Q: Which surface does this 88-residue minibinder cover on its target, a GNAT family N-acetyltransferase from an unclassified Dyella?

Target: MIKIERAVQADLRDVHALLDTCGLSTHDIFSSGALYWTARSNTALVGFCGLELGEGAALLRSVSVHHEHRRLGLARLLLEAVIAEAQTRAIHRIYLFSKDTGGFFETLGWREVPVDEVATTMRAAPQVRRYDEYGWYPNERAFRRDMQGSADGA

Starting binder: MKKIDVEIYDLPNQEVQTYELDPDADINPNSGDPKLRLTALDGTEVELNYEGAEVEKLSDGTVTLLVGDDLFVAIHYPTDDESKPGPY

In silico complex, binder last:
């Protein structure tokens, strides 16, 4: 019914449309070696997310679900795919920026952290580079999830 | 001078490159000369022919071009003070 797959560039038109409907930026899709997932109901794109990679850490972006296909757990299904891939890559922690949805991610094991931690750790991520360029950090909140089996003392 | 970021996706080869576009350029696939002059990051000027492209304008001012089955182009025009990307 819902199929979660790694996104390919042929998905771009559908992805841009979904992100636009959700009010999310379409910058930098596929431009940095980041990983992406689609959620499809039959042929319709109903969900999307991305994971920008760093050294031992990653930055989750653009978790989006089409409002007409809101189902309990679709965002959770996308995150399960992200987490499974992160585990195969020895990623110890996953970050995200969220102004308004932090409560949802906290129910899934994420906790708020200083924006500077993400900005420093994920300096090469496209989202961080653009936020550095534009000075967006005062308006953002940041969250972190530690990965299972991580031996981090941080 | 504000630059306009352009991403050009080569769909068969699954490659993307970033360019800058002149801020006063306008998109008209029905013009007599549907070409964009772009500047690559190394300063090289290139020309994109977008004749026959399917054009869409997104609510954030981004214009997308689909040229045949081969190129997808995202032109990130700013709107008002929106030289910054929206939330990710």

A: Its strands lie across an early target helix and the following loop, while its tail reaches toward a later helix. All structures and binding changes here are computed, with nothing measured in a lab. Each trial alters the best design so far, called the template.

Q: The first trial puts aspartate in place of binder Glu15, which grazes target Gln9, and serine in place of Tyr88, which rests on target Ser25, Arg61 and Gln127. How would that change the interaction?

A: It is predicted to weaken it, leaving no reliable pose. Losing the large terminal ring is a plausible cause, but the swaps aren't tested separately.

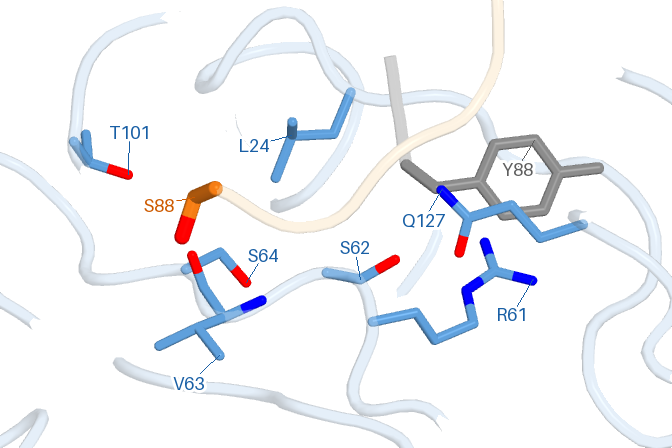
Serine in place of binder Tyr88, overlaid on the earlier pose near target Arg61 and Gln127, with the old side chain gray, the new orange and target residues blue. Throughout, dashed lines are the polar contacts of just the one model drawn; some don't hold up in repeat predictions, and the text doesn't count them.

Q: Consider histidine in place of that Tyr88, with arginine in place of binder Pro87, which lies against target Leu24 and pairs backbones with Ser25. Worth it?

A: Probably not; binding is predicted to fall. The binder's placement becomes uncertain, and either swap could be responsible.

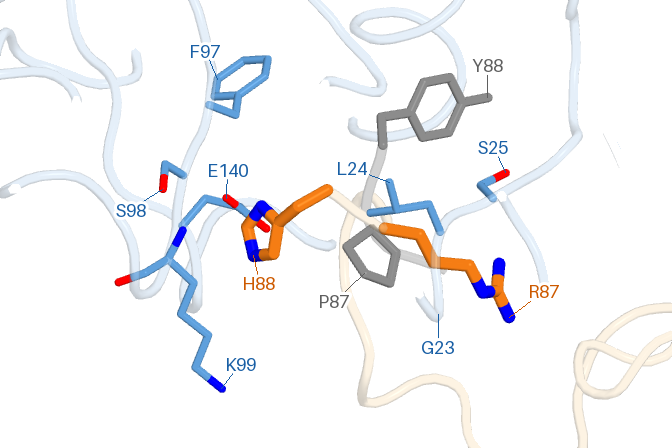
Arginine and histidine in place of binder Pro87 and Tyr88, near target Leu24, Ser25 and Phe97.

Q: Binder Gly86 only brushes target Ser25. Does lysine in its place improve binding?

A: Yes, predicted binding rises sharply, and this becomes the template. Lys86 forms a salt bridge with target Asp20 and lies along Gly23, Leu24 and Ser25. Binder Tyr88 also gains contact with target His27 and Asp28, plus a backbone hydrogen bond with Ser62. Lysine's long stem and charged tip probably fasten the whole tail.

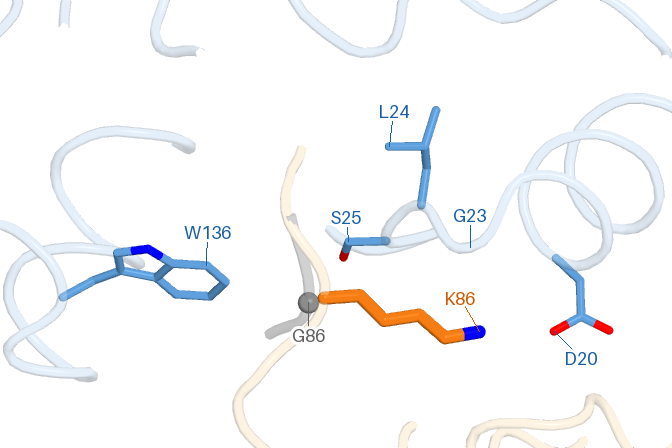
Lysine in place of binder Gly86, near target Asp20, Gly23, Leu24 and Ser25.

Q: Evaluate threonine in place of binder Glu15, still skimming target Gln9, with tryptophan in place of binder His76, which sits on target Thr26 and His27.

A: Predicted affinity decreases greatly, and no dependable pose emerges. Tryptophan may be too bulky against that loop, though threonine could contribute.

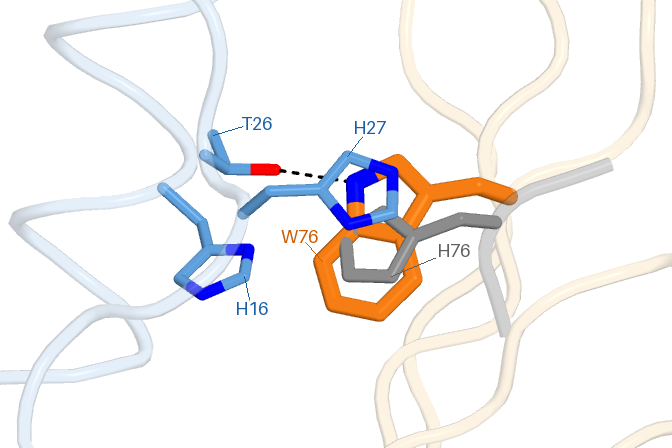
Tryptophan in place of binder His76, near target His16, Thr26 and His27.

Q: Binder Ser59 hydrogen-bonds to target Asp20, and binder Tyr88 now does so to target Asp28, Ser62, Arg130 and Tyr131. Do aspartate in place of Ser59 and arginine in place of Tyr88 give better affinity?

A: No, far poorer affinity is predicted, without a trustworthy pose. Both are suspects: aspartate could repel target Asp20, and arginine removes the ring from a site already holding target Arg61 and Arg130.

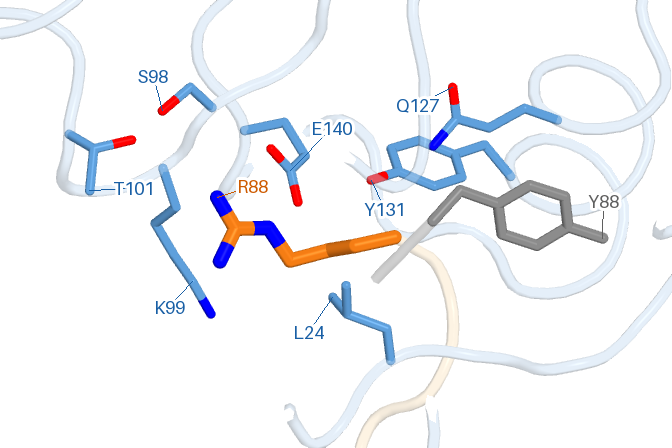
Arginine in place of binder Tyr88, near target Lys99, Gln127 and Tyr131.

Q: Take tyrosine in place of binder His76, on target Thr26 and His27, and leucine in place of Tyr88, with those same partners. Is affinity enhanced over the template?

A: No, it is greatly diminished in the prediction, and the pose is unresolved. Leucine lacks tyrosine's ring and hydroxyl, which may matter, although Tyr88 is never changed alone.

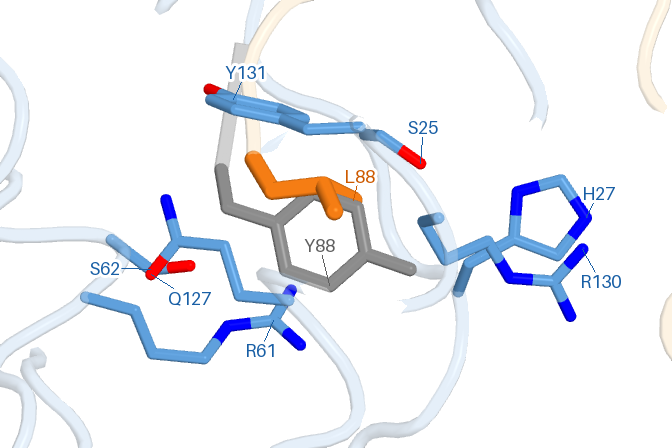
Leucine in place of binder Tyr88, near target Arg61, Ser62 and Arg130.

Q: How would glutamine in place of binder Val16, which touches target Ser31, change the interaction?

A: It likely wouldn't, according to the prediction, so the template stands. Glutamine keeps the contact, suggesting that this spot accepts a polar side chain as readily as a greasy one.

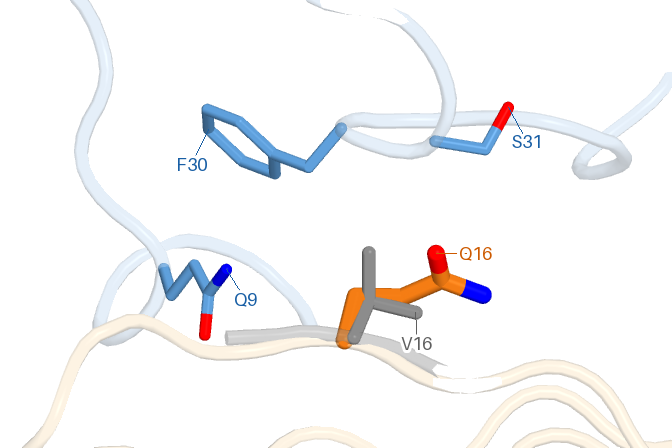
Glutamine in place of binder Val16, near target Gln9, Phe30 and Ser31.

Q: Next come arginine in place of binder Glu54 and methionine in place of Lys86, whose salt bridges go to target Arg13 and Asp20 respectively. Worth it?

A: Probably not; a steep fall in binding is predicted, with no credible pose. Arginine would face a like charge and methionine cannot form a salt bridge, so either could explain it.

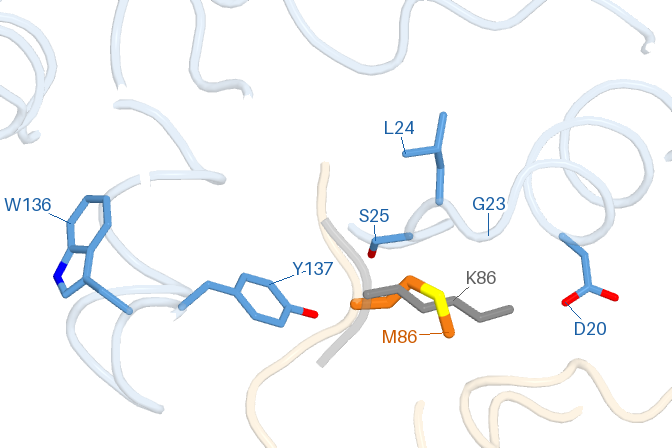
Methionine in place of binder Lys86, near target Asp20, Leu24 and Ser25.

Q: Binder Tyr9 nestles among target Gln9, Leu12, Ile29 and Phe30, hydrogen-bonding to the Ile29 backbone. Does glycine in its place improve binding?

A: No, it is predicted to bind much worse. Glycine scarcely reaches target Gln9 and Leu12, and binder Tyr88 also loses target His27 and Asp28. Uncovering this largely hydrophobic patch seems to loosen the wider interface.

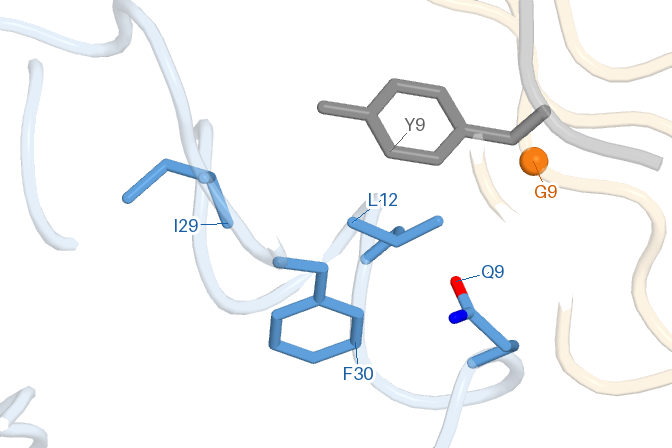
Glycine in place of binder Tyr9, near target Gln9, Leu12, Ile29 and Phe30.

Q: Evaluate phenylalanine in place of that same Tyr9.

A: Computed affinity decreases greatly. The ring still covers target Leu12, Ile29 and Phe30, but the backbone hydrogen bond and the Gln9 contact disappear. Only a hydroxyl is removed, so hydrophobic packing alone appears insufficient here.

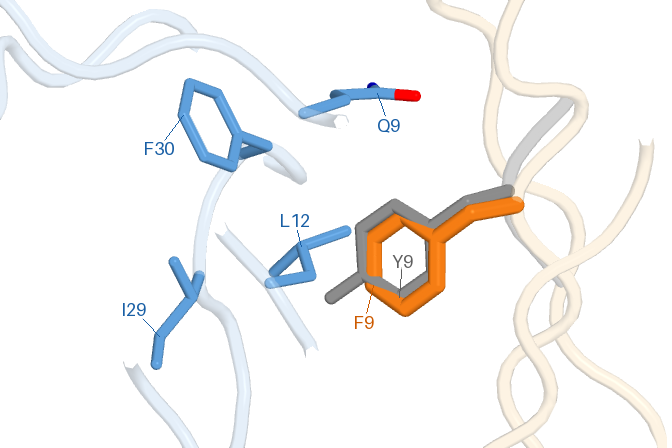
Phenylalanine in place of binder Tyr9, near target Gln9, Leu12, Ile29 and Phe30.

Q: Binder Pro87 now leans on target Leu24 and Trp136 and still pairs backbones with Ser25. Does glycine in its place beat the template's affinity?

A: No, poorer affinity is expected. The backbone bond survives, but the packing goes, and binder Tyr88 loses target His27 and Asp28. Proline probably supplies both a nonpolar surface and the stiffness that positions its neighbour.

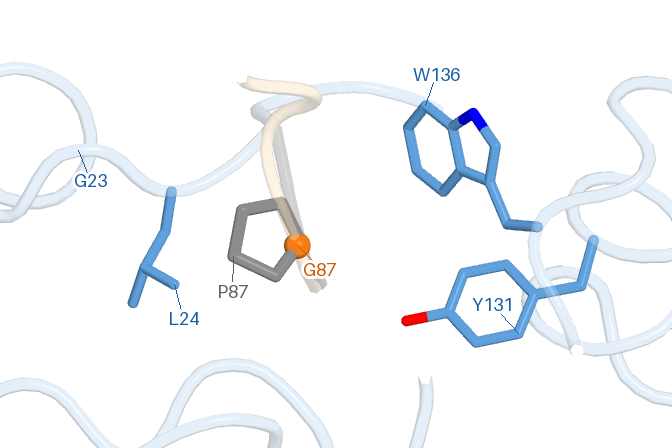
Glycine in place of binder Pro87, near target Leu24, Tyr131 and Trp136.

Q: Take tyrosine in place of binder Phe72, which covers target Leu12, Arg13 and His16, and tyrosine in place of binder Lys84, which has no lasting contact. Is affinity enhanced?

A: No, it is predicted to be comparable, and neither swap is kept. Tyr72 retains the packing and adds a hydrogen bond to target His16, while Tyr84 skims target Lys99, Trp136 and Asn139. Binder Tyr88 loses target His27. An added hydrogen bond need not bring a net gain.

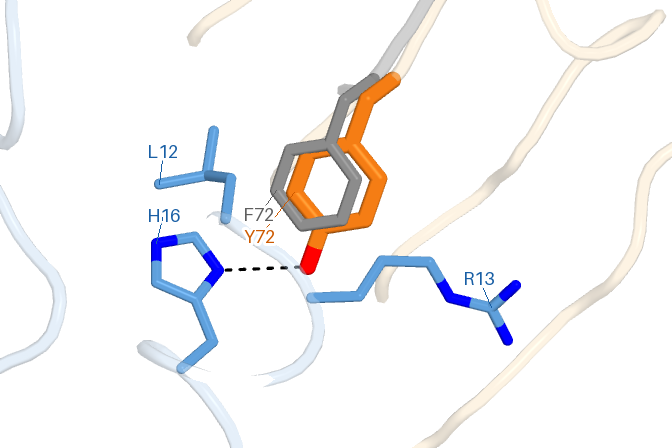
Tyrosine in place of binder Phe72, near target Leu12, Arg13 and His16.

Q: How would glutamine in place of binder Glu54, paired with target Arg13, and methionine in place of Pro87, on target Leu24 and Trp136, change the interaction?

A: They are predicted to weaken it greatly. Gln54 reduces the salt bridge to a hydrogen bond. Met87 keeps its backbone bond but trades proline's packing for target Glu140, and binder Tyr88 loses target Asp28 and one hydrogen bond to Ser62. Lost charge and a displaced tail may both count.

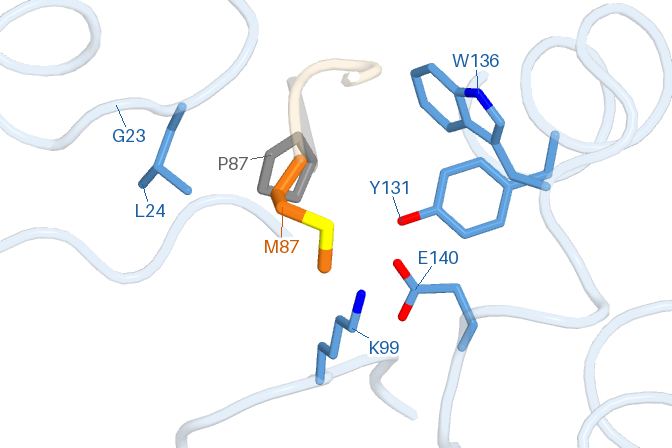
Methionine in place of binder Pro87, near target Leu24, Trp136 and Glu140.

Q: Consider alanine in place of binder Ser59, bonded to target Asp20, and lysine in place of that same Pro87. Worth it?

A: Probably not; binding is predicted to drop sharply. Ala59 keeps only its backbone bond. Lys87 finds a salt bridge with target Asp100 but leaves Leu24 and Trp136. Although binder Tyr88 picks up target Trp136, binder Lys86 loses target Asp20 and Gly23. The new pairing apparently cannot offset the weaker hold around Asp20 and Leu24.

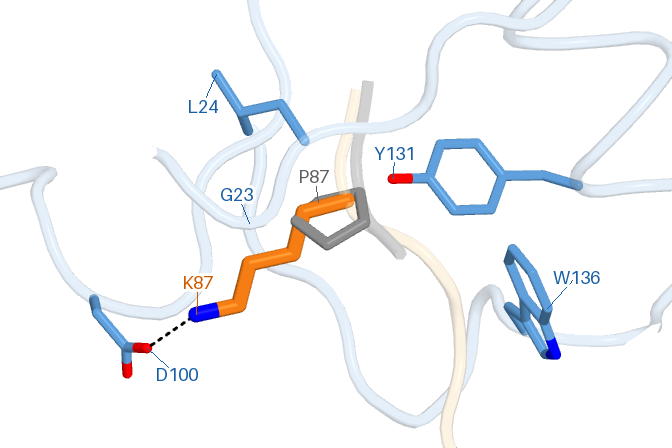
Lysine in place of binder Pro87, near target Leu24, Asp100 and Trp136.

Q: Binder Thr39 has no regular target contact, while Glu56 forms a salt bridge with target Arg13. Do lysine in place of Thr39 and aspartate in place of Glu56 improve binding?

A: Yes, predicted binding goes up, and both enter the template. Asp56 keeps the bridge, Lys39 stays off the interface, and binder Gln14 gains a hydrogen bond to the backbone of target Gln9. A subtle reseating is possible, but neither swap can be credited alone.

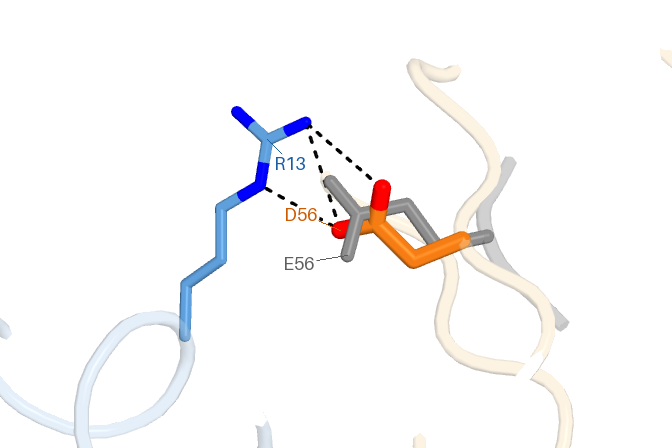
Aspartate in place of binder Glu56, near target Arg13.

Q: Evaluate asparagine in place of binder Asp10, which grazes target Gln9, with lysine in place of binder Leu58, which rests on target His16 and Asp20.

A: Predicted affinity decreases. Both positions keep their contacts, but binder Asp56 loses its bridge to target Arg13, and binder Thr64 leaves target His16. Lysine forms no bridge to Asp20 and may instead disturb its neighbours, though asparagine's part is unknown.

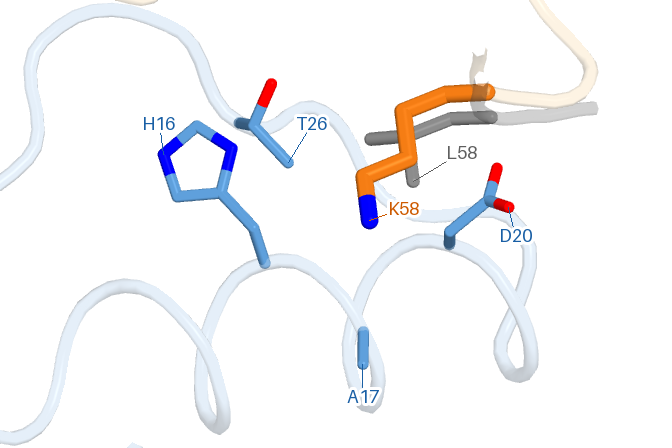
Lysine in place of binder Leu58, near target His16, Ala17 and Asp20.

Q: Binder Gln14 touches and hydrogen-bonds to target Gln9. Does phenylalanine in its place, with methionine in place of that same Leu58, give better affinity than the template?

A: No, much poorer affinity is predicted, with no convincing pose. Phenylalanine cannot make glutamine's side-chain hydrogen bond, and methionine may fit less snugly than leucine; their effects can't be separated.

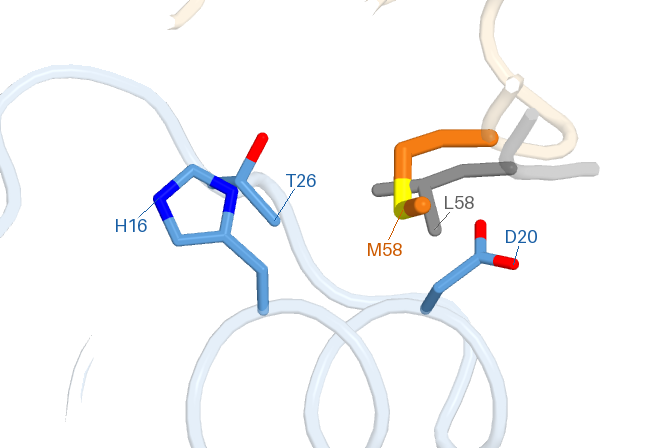
Methionine in place of binder Leu58, near target His16, Asp20 and Thr26.

Q: Binder Lys35 and Tyr50 make no persistent target contact. With isoleucine in place of Lys35 and lysine in place of Tyr50, is affinity enhanced?

A: Yes, it is greatly enhanced in the prediction, and both are kept. Neither new residue engages the target, yet binder Lys3 gains a salt bridge with target Glu133, and binder Asp5 now touches target His27. An effect through the binder's fold is conceivable, but the contacts don't reveal how.

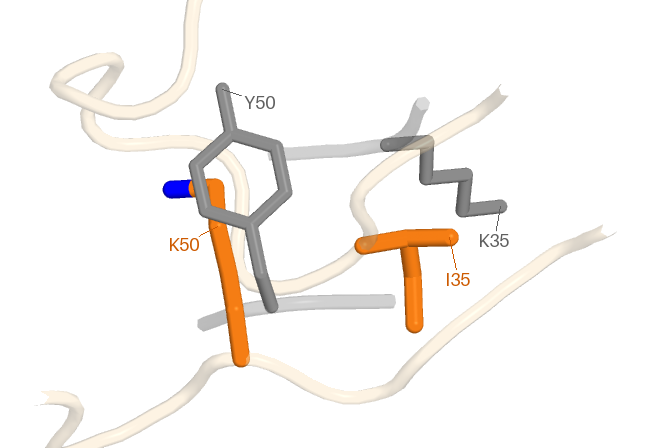
Isoleucine and lysine in place of binder Lys35 and Tyr50, with no target residue near enough to draw.

Q: Which design is best overall?

A: That last template, carrying Ile35, Lys39, Lys50, Asp56 and Lys86. Its interface is modelled with confidence, and its predicted binding far exceeds that of the start.

Final binder: MKKIDVEIYDLPNQEVQTYELDPDADINPNSGDPILRLKALDGTEVELNKEGAEVDKLSDGTVTLLVGDDLFVAIHYPTDDESKPKPY

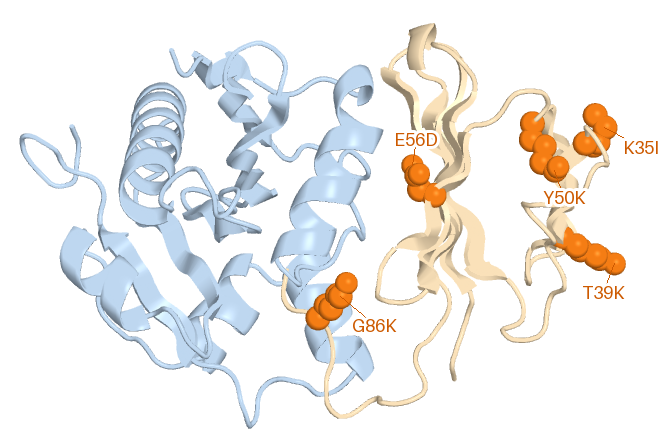
The final complex, with the target pale blue, the binder pale orange and side chains differing from the start as orange spheres.

Q: What does this target want from a binder?

A: The predictions most clearly favor tyrosine at binder position 9, with its ring on target Leu12 and its hydroxyl at the Ile29 backbone, and a tail with lysine at 86 for target Asp20 and proline at 87 for Leu24.

Evidence from paired swaps also supports keeping binder Tyr88, acids at 54 and 56 for target Arg13, Ser59 and Leu58 by target Asp20, Gln14 by target Gln9, and His76 on target Thr26 and His27. Binder position 16 tolerates glutamine, and 72 appears to accept phenylalanine or tyrosine. Positions away from the interface can matter too.

The predictions disfavor removing binder Tyr9's hydroxyl or replacing Pro87 and, less certainly, enlarging His76 or bringing like charges up against target Arg13 and Asp20.